# Minibinder variants against a Mucorales methyltransferase

The target is an S-adenosyl-L-methionine-dependent methyltransferase from Mucorales.

Target sequence: MAIEHPNAHVTGIDMADMFPTAIRPENVSFQLTNIIDGLPYDDNTFDFVHMRQLVVGLRATEWPSVLAEIFRVLKPGGLVQLVESDFTEMGQSQLIDAVLTTLHRAMQDRGQDPWIASKLQNLLSDTTFNDVQQETRSIEFGKDGDPIAGELLWSWKSAMRSLKPFLAHRLLKNPDEYSPVLERYFHECTHYHWHMKIWALSARKPTATSLAAASSSS

Starting minibinder: MKKLLYESMVEELKNNPEIRSKFTEEQLEELIRYLKNMKSIIERFQGISFDDIIKKFDNLEDFYKYFFK

Here is the predicted structure of the unmutated complex.
């Protein structure tokens, strides 16, 4: 098991970093489209799979098949970790609500689910994974002295700027005003203490022993 | 003529002395990181090539003005 493979296989998919950044002989980076179409790996290959920031990359209907593919490539007793952003807090200001509503509607028009992070526990529970654990952390936008908040702030600004061609005309009568309006949006997120919530879930592929033990207990 | 592509923009930022003299190494790495993240966001969110967006701009300055100004 892990002793036979002293270098544990680590695989990640990360939207914020465009793709997993580290490529080592034992580590594999792959594209979002690769996981939807099926990973080029045998059953029971990895000890650990890490996925993050897929909320804008997957349609709501694609999540079950992606989770099934992760389960297939994990070894028995292997672990999956999902880390997803939740940018659905409303009510802090009219501008914040308008920007987020515009983003959420654009996502929904593409079949994506902006609320998927809060649903992942149920999705995992509908699979053969066991030991499902869930943690959440609310990150205040622009909080000084928090390196995680700083990284998320940069990533969120980058994402919202990148989406100008797709959001500006939905949000504004004059799309050329997108950049200054977006800067006011970021300022208001800080001023009104808007939070992004991070959902971290882990789950374990059953071992053959755990399945045998369960069947013998009756 | 249309020559603005993601790889050429990154190449200019890495290798063009005129552009590089205007920035520190840290600023250049951050700008390249922005371009990489923009590529990922656009391709994931819309399912289209980043180059299809970039090639609508005549030069790097027009691209920068559109997204950052």
């Amino acid at each position: 098991m892990a002793i036979e493979h002293p270098n544990a296989h680590v695989t990640g998919i990360d939207m914020a970093d465009m793709f997993p950044t580290a490529i080592r002989p034992e580590n594999v980076s792959f594209q979002l489209t690769n996981i939807i179409d099926g990973l080029p790996y045998d059953d029971n290959t990895f000890d650990f799979v890490h996925m993050r920031q897929l909320v804008v990359g997957l349609r709501a209907t694609e999540w079950p098949s992606v989770l099934a593919e992760i389960f297939r490539v994990l070894k028995p007793g292997g672990l999956v970790q999902l880390v997803e952003s939740d940018f659905t807090e409303m009510g802090q200001s009219q501008l914040i609500d308008a920007v987020l509503t515009t983003l959420h509607r654009a996502m929904q028009d593409r079949g994506q689910d902006p609320w998927i992070a809060s649903k992942l526990q149920n999705l995992l529970s509908d699979t053969t994974f066991n030991d499902v654990q869930q943690e959440t952390r609310s990150i205040e936008f622009g909080k000084d002295g928090d390196p995680i908040a700083g990284e998320l702030l940069w990533s969120w600004k980058s994402a919202m700027r990148s989406l100008k061609p797709f959001l500006a005309h939905r949000l504004l009568k004059n799309p050329d005003e997108y950049s200054p309006v977006l800067e006011r949006y970021f300022h208001e997120c800080t001023h009104y203490h808007w939070h992004m919530k991070i959902w971290a879930l882990s789950a374990r592929k059953p071992t053959a022993t755990s399945l045998a033990a369960a069947s013998s207990s009756s | 003529m249309k020559k603005l592509l993601y790889e050429s923009m990154v190449e200019e930022l890495k290798n063009n002395p005129e552009i590089r003299s205007k920035f520190t190494e840290e600023q250049l790495e951050e700008l390249i990181r922005y371009l990489k993240n923009m590529k990922s966001i656009i391709e994931r969110f819309q399912g289209i090539s980043f180059d299809d967006i970039i090639k609508k701009f005549d030069n790097l300055e027009d691209f920068y003005k559109y997204f950052f100004k």

All structures and outcomes here are computed predictions, and none has been tested by experiment.

## Helix 3 and its neighboring helices

The first variant mutates the binder with Gln46Ile + Ile53Leu. Both original residues lie against target Phe166, and the backbone of Gln46 hydrogen-bonds to target Arg110. The variant scores above the start and becomes the working design. Ile46 keeps that bond and packs against target Arg110, Leu163 and Phe166, while Leu53 only grazes target Pro165. A nonpolar side chain probably suits this largely hydrophobic patch, although the mutations are not tested separately.

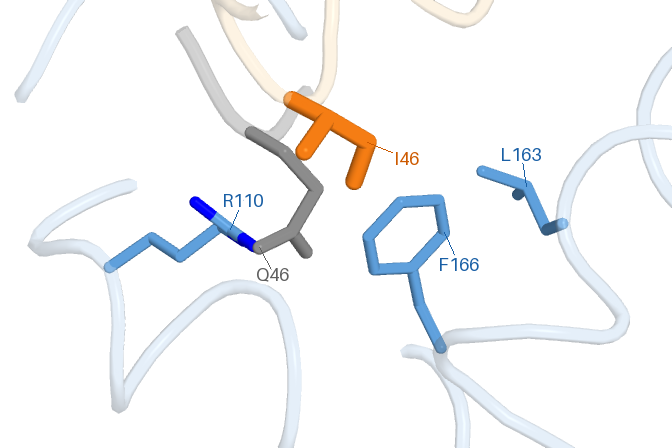
Gln46Ile beside target Arg110, Leu163 and Phe166, with the old side chain in gray, the new one in orange and target residues in blue. Only one of the repeated predictions is pictured each time, with dashes for its possible hydrogen bonds; the text counts only contacts that most of the models share.

Arg33Tyr + Asn37Ser + Lys69Arg alters two binder residues resting on target Trp154. Arg33 also forms a salt bridge with target Glu151, Asn37 hydrogen-bonds to target Ser158, and Lys69 is peripheral. This variant is predicted to bind far worse and has no reliable placement. Losing the charge pair and shortening residue 37 may both contribute.

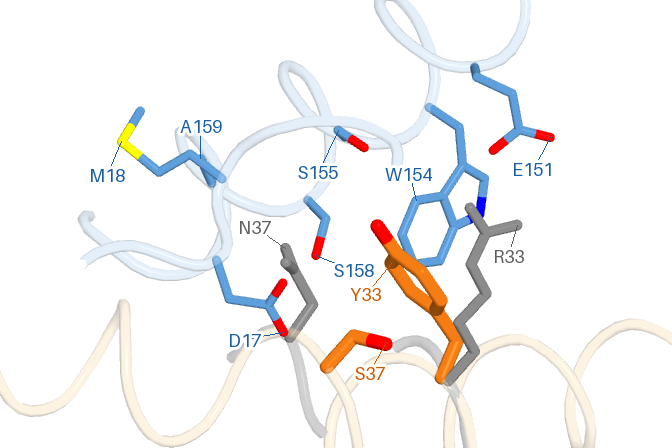
Arg33Tyr + Asn37Ser overlaid on the earlier pose, near target Glu151, Trp154 and Ser158.

Arg33Val + Tyr34Leu + Tyr66Val replaces the same arginine and two binder tyrosines. Tyr34 contacts target Trp154, Ser158 and Arg161, and Tyr66, in helix 5, covers target Lys164 and Pro165. The result is greatly inferior by the score, and its pose is uncertain. Small aliphatic groups probably cannot replace the charge and the broad ring surfaces.

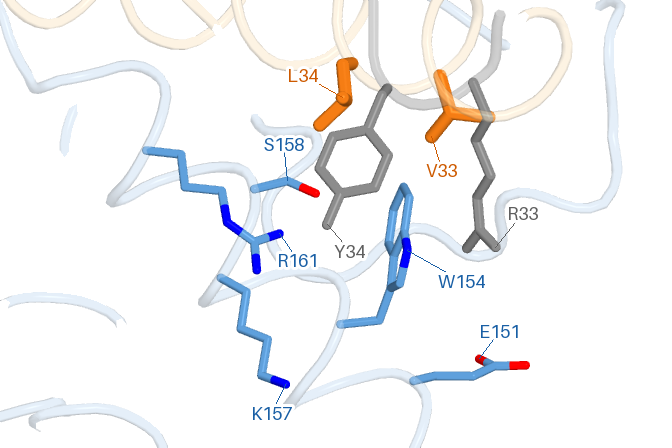
Tyr34Leu + Arg33Val near target Glu151, Trp154, Ser158 and Arg161.

In Ser40Arg + Arg44Ile + Tyr66Asp, the binder again gives up the ring over target Pro165. Ser40 only brushes the target, and Arg44 here lies against target Met15 and Ala16, bonding to the Met15 backbone. The variant scores far below the working design. No dependable pose emerges, so the cause is unclear, though aspartate is a poor packing partner for proline.

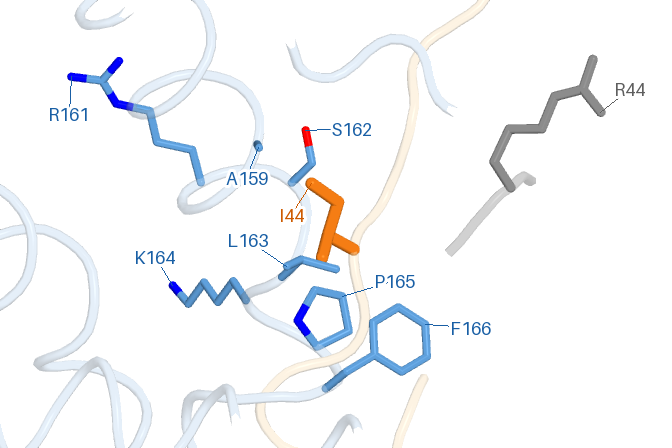
Arg44Ile overlaid on the earlier pose, with target Ala159 and Arg161 through Phe166.

## The target face around Ser158 and Ser162

Tyr34Phe + Asn37His + Met38Ser changes the middle of binder helix 3. Tyr34 hydrogen-bonds to target Arg161, Asn37 bonds to target Ser158, both touch target Trp154, and Met38 rests on target Ser162. The variant is superior by the score, and all three mutations are carried forward. Phe34 packs against target Ser158, Arg161 and Ser162. His37 spans target Trp154, Ser155, Ser158 and Ala159, hydrogen-bonding to both serines, and Ser38 bonds to target Ser162. A polar ring and a small hydroxyl plausibly complement this serine-rich surface.

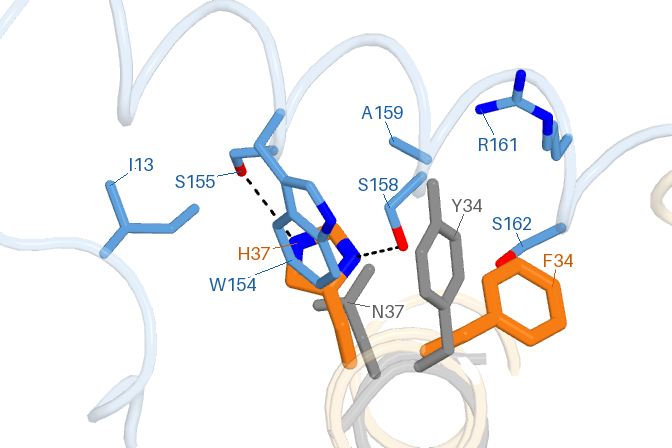
Asn37His + Tyr34Phe beside target Trp154, Ser155, Ser158, Arg161 and Ser162.

The next variant is Arg33Val + Arg44Glu + Ile46Met. Binder Arg33 pairs with target Glu151, Arg44 now bonds to the backbone of target Gln53, and Ile46 occupies the Phe166 patch. Predicted binding is much worse. Met46 retains the isoleucine's partners and Val33 still touches target Trp154, but the salt bridge is gone, as is the bond from binder Glu30 to Trp154. Glu44 hardly reaches the target. The lost polar contacts are a likely cost.

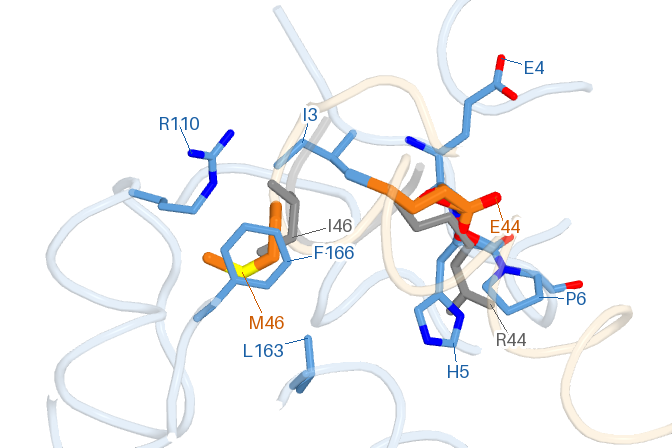
Arg44Glu + Ile46Met with target Pro6, Arg110, Leu163 and Phe166.

Glu30Gln + Arg44Ser + Tyr66Glu affects the binder's hydrogen bonds to target Trp154 and Gln53, along with its packing on target Lys164 and Pro165. This combination scores below the working design. Gln30 makes no lasting contact, Ser44 is marginal, and Glu66 keeps only its backbone bond to target Lys164. The ring at 66 seems to supply packing that a carboxylate cannot, even beside a lysine.

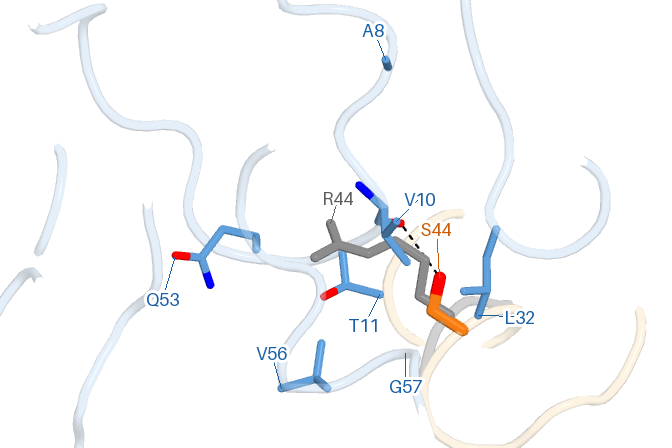
Arg44Ser near target Gln53, Val56 and Gly57.

Arg33Gln + Ile41Gln + Leu53Ile replaces the binder's salt-bridging arginine, the isoleucine seated on target Ala159, Ser162 and Leu163, and the leucine against target Pro165. The variant is inferior by the score, and by a wide margin. The binder shifts: Gln33 retains only target Trp154, Gln41 only target Ala159, and Ile53 has no stable partner. Neutralizing 33 and placing an amide on a mostly nonpolar site probably both loosen the helix.

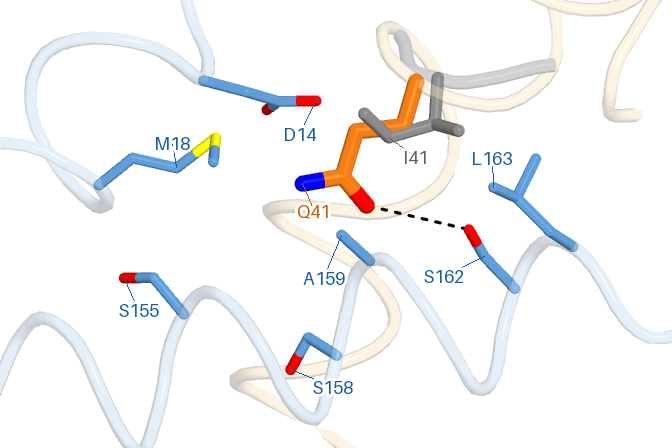
Ile41Gln beside target Ala159, Ser162 and Leu163.

Ile41Ser + Ile48Gln + Phe67Glu makes three nonpolar binder positions polar. Ile41 occupies the site just described, Ile48 skims target Phe166, and Phe67 lies on target Arg161, Ser162 and Pro165. Binding is predicted to be far worse, with no trustworthy pose. Removing hydrophobic surface from both helix 3 and helix 5 is a plausible cause.

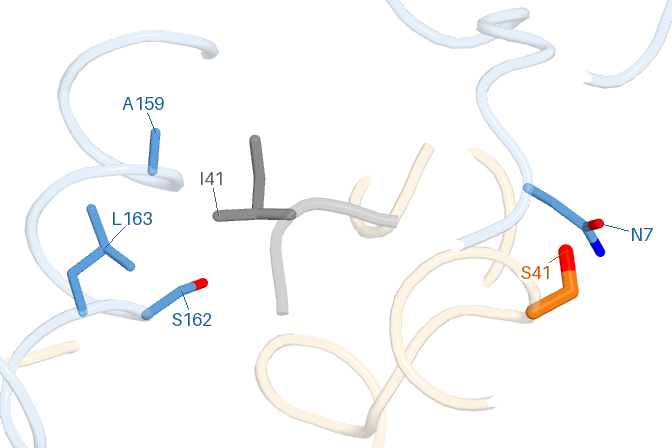
Ile41Ser overlaid on the earlier pose, near target Ala159, Ser162 and Leu163.

Ile41Tyr + Ile46Tyr + Gly47Asn enlarges both binder isoleucines that touch target Leu163, plus a loop glycine at the fringe of target Arg110. It scores below the working design. Tyr46 preserves the existing contacts and Asn47 stays marginal, but Tyr41 loses target Ser162. Binder Glu30 and Ser38 also lose their hydrogen bonds, suggesting that the larger rings disturb the seating of the helix.

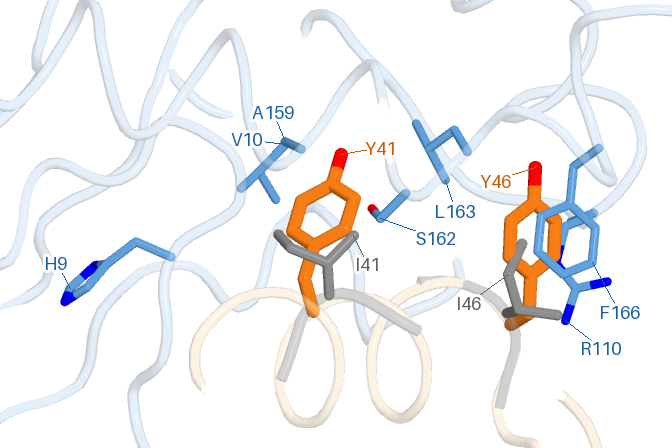
Ile46Tyr + Ile41Tyr with target Arg110, Ala159, Leu163 and Phe166.

## Helix 5 and the target's Arg161 to Pro165 segment

Phe34Leu + Tyr66Trp exchanges the binder ring on target Ser158, Arg161 and Ser162 and the ring on target Lys164 and Pro165. The variant is predicted to bind much worse, and its placement is unresolved. Leucine may cover too little surface, or tryptophan may be too bulky; the pair does not distinguish these explanations.

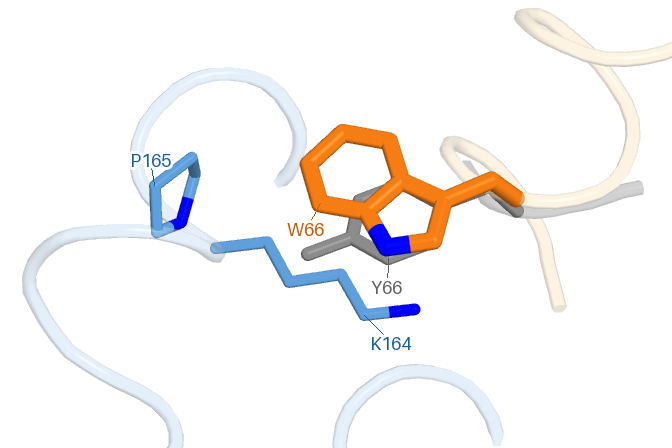
Tyr66Trp beside target Lys164 and Pro165.

Phe67Val + Lys69Met changes the binder's C-terminal end, where Phe67 contacts target Arg161, Ser162 and Pro165 and Lys69 lightly touches target Ser179 and Pro180. This pair falls far below the working design in score and yields no credible pose. Since the lysine contributes little contact, loss of the ring is the likelier cause.

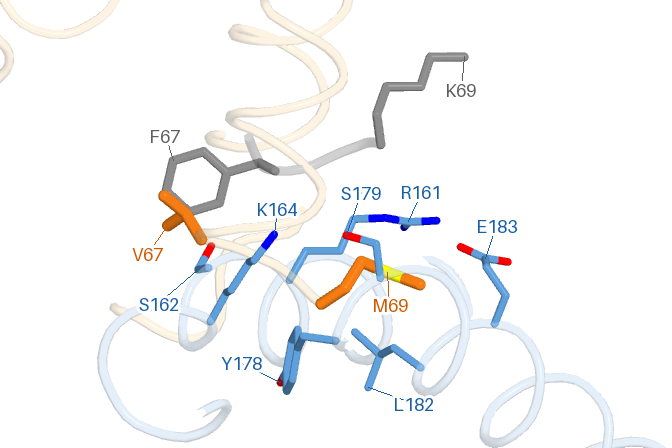
Phe67Val + Lys69Met overlaid on the earlier pose, near target Arg161, Ser162 and Ser179.

Arg44Asn + Leu60Phe + Phe67Tyr revisits that ring, together with the binder arginine bonded to target Gln53 and a leucine with no consistent target contact. The variant is predicted to bind better and becomes the working design. Tyr67 keeps the earlier packing, adds target Lys164, and forms backbone hydrogen bonds to target Arg161 and Ser179. Binder Leu53 gains target Phe166, whereas Asn44 makes only glancing contacts and Phe60 none that persist. Closer seating of helix 5 may explain the gain, but no mutation is isolated. The arginine at 44 is evidently dispensable here.

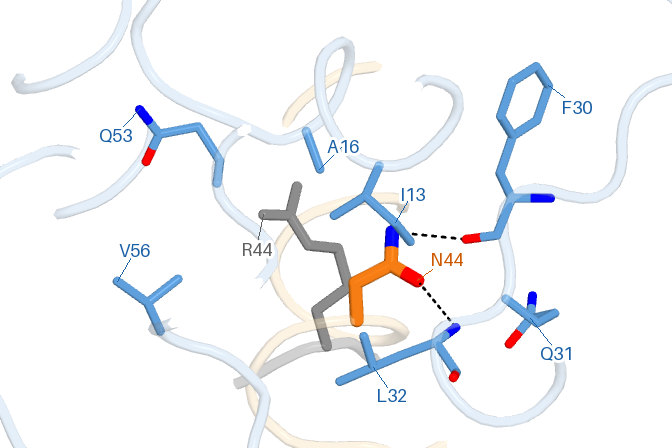
Arg44Asn near target Ala16, Leu32, Gln53 and Val56.

Phe34Met + Ile46Val + Tyr67Lys replaces both binder rings on target Arg161 and trims the residue on target Leu163 and Phe166. By the score, it is markedly inferior. Met34 has only faint contacts, Val46 no longer reaches target Leu163, and Lys67 is left with a hydrogen bond to target Ser162. Flexible chains appear to be poor substitutes for these rings.

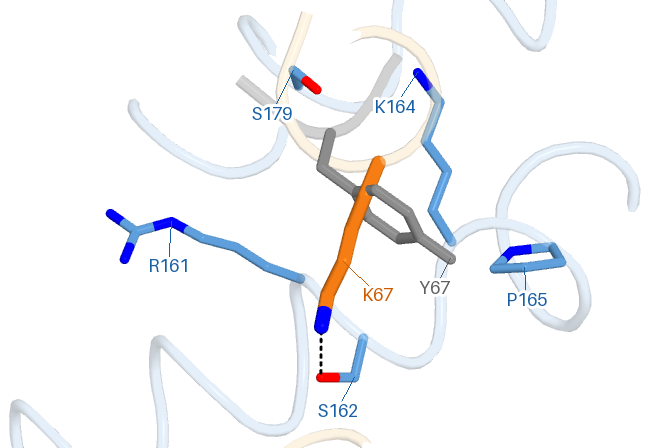
Tyr67Lys with target Arg161, Ser162, Lys164, Pro165 and Ser179.

## Helix 3 from Trp154 to Phe166 of the target

Phe34Gln + His37Tyr alters the binder ring against target Ser158 and Arg161 and the histidine, which now bonds to target Ser158 and the backbone of target Asp17. The variant scores far below the working design. The pose moves, Gln34 packs only against target Trp154, and binder Tyr67 loses its backbone bonds. Tyr37 covers the same surface as histidine without its hydrogen bonds, suggesting that a ring alone is insufficient there.

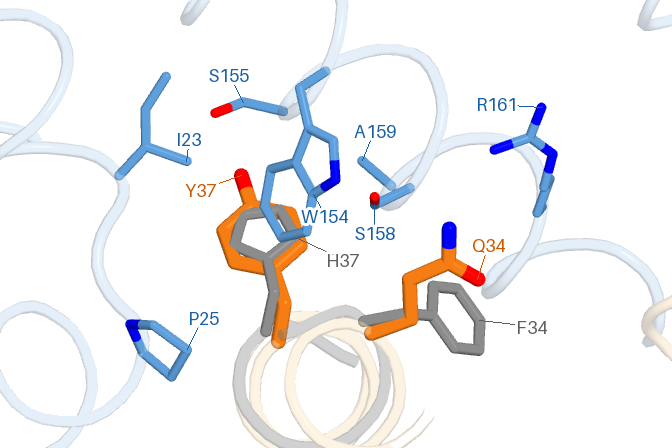
His37Tyr + Phe34Gln near target Trp154, Ser155, Ser158 and Arg161.

Ile41Asp + Glu43Asp changes the binder residue on target Ala159, Ser162 and Leu163, and a glutamate that makes no regular target contact. Predicted binding becomes far worse. Asp43 likewise stays clear of the target, while Asp41 retains only target Ala159, and binder Ser38, Ile46 and Tyr67 all lose contacts. This points to position 41, where burying a charge is probably costly.

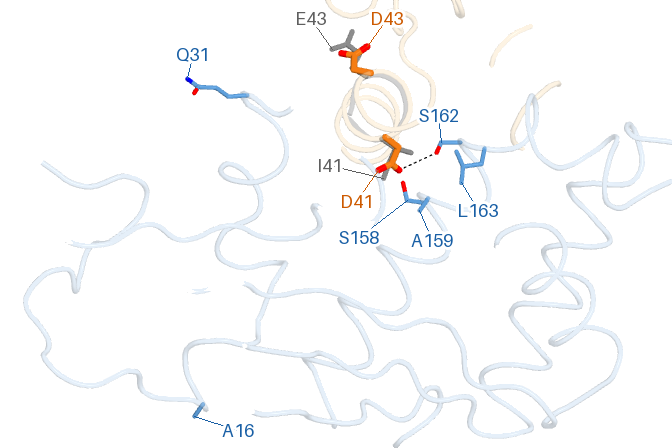
Ile41Asp + Glu43Asp with target Ala159, Ser162 and Leu163.

Ser38Val + Ile41Met + Ile46Leu replaces the binder hydroxyl bonded to target Ser162 and both isoleucines on target Leu163. The variant is strongly inferior by the score. Val38 touches target Ser162 without a hydrogen bond, Met41 trades that serine for target Met15, and Leu46 keeps only target Phe166. Binder Glu30 and His37 also lose hydrogen bonds. Side-chain shape and the hydroxyl therefore seem to matter beyond simple hydrophobicity.

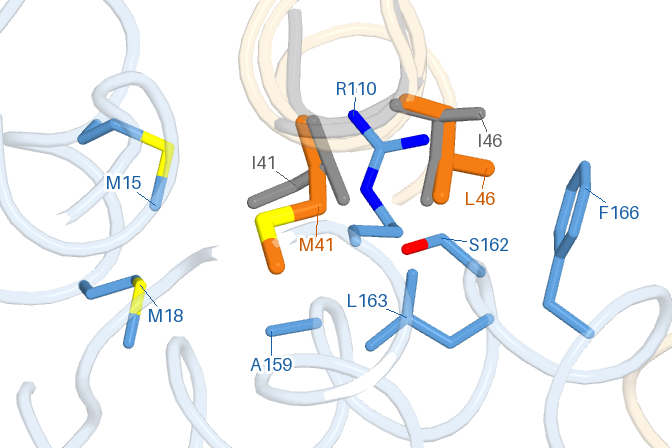
Ile41Met + Ile46Leu with target Met15, Ala159, Leu163 and Phe166.

Arg33Leu + Gly47Gln + Tyr67Arg changes the binder's partner for target Glu151, the glycine near target Arg110, and the ring spanning target Arg161 to Pro165. It is predicted to bind far worse, and no reliable pose is found. The charge pair is removed, and arginine at 67 would face target Arg161 and Lys164, which may repel it.

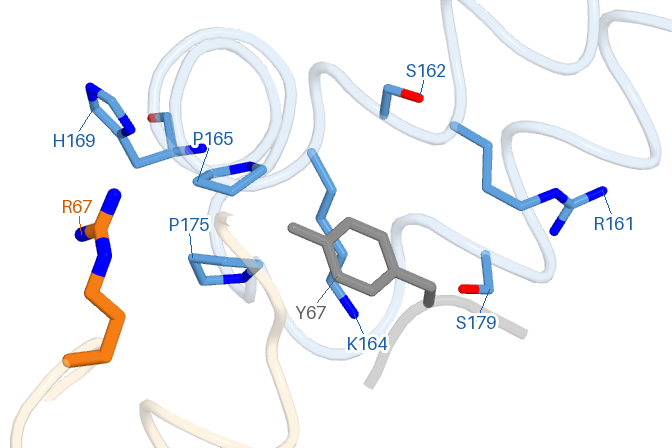
Tyr67Arg overlaid on the earlier pose, near target Arg161, Lys164 and Pro165.

## The interface as a whole

The best design carries Tyr34Phe + Asn37His + Met38Ser + Arg44Asn + Gln46Ile + Ile53Leu + Leu60Phe + Phe67Tyr. It scores far above the start, and its interface is predicted with confidence.

Final sequence: MKKLLYESMVEELKNNPEIRSKFTEEQLEELIRFLKHSKSIIENFIGISFDDLIKKFDNFEDFYKYYFK

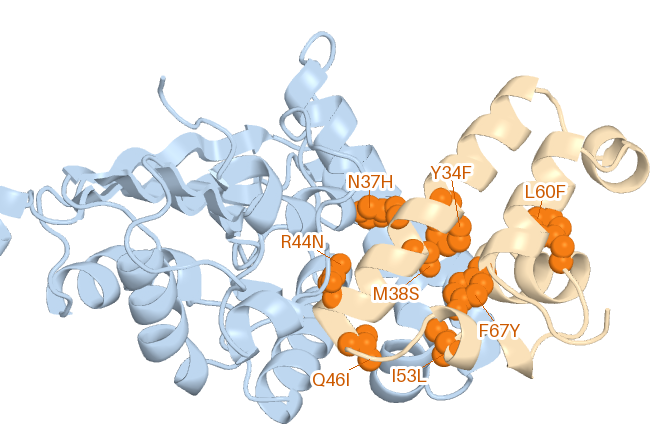
The final complex, with the target in pale blue, the binder in pale orange and side chains that differ from the start as orange spheres.

The predictions favor a binder whose helix 3 follows the changing chemistry of the target from Glu151 to Phe166. Because mutations come in groups, each preference is an inference. At the polar end, binder Arg33 pairs with target Glu151, and Glu30 bonds to target Trp154. Against the target's serines, the favored residues are phenylalanine at 34, a hydrogen-bonding histidine at 37 and a small hydroxyl at 38.

Farther along, the predictions favor isoleucine at binder positions 41 and 46, against target Ala159, Leu163 and Phe166. Binder Ile42, Phe45 and Leu53 add nonpolar packing, and the backbone at 45 and 46 bonds to target Arg110. In helix 5, tyrosines at 66 and 67 cover target Lys164 and Pro165, while Tyr67 and Phe68 lie against target Arg161.

The predictions disfavor variants that remove the charge at binder position 33, put polar or bulky groups at 41, or exchange the rings at 34, 66 and 67 for aliphatic or charged side chains. Even close substitutes for the two isoleucines, or tryptophan at 66, appear only in lower-scoring variants.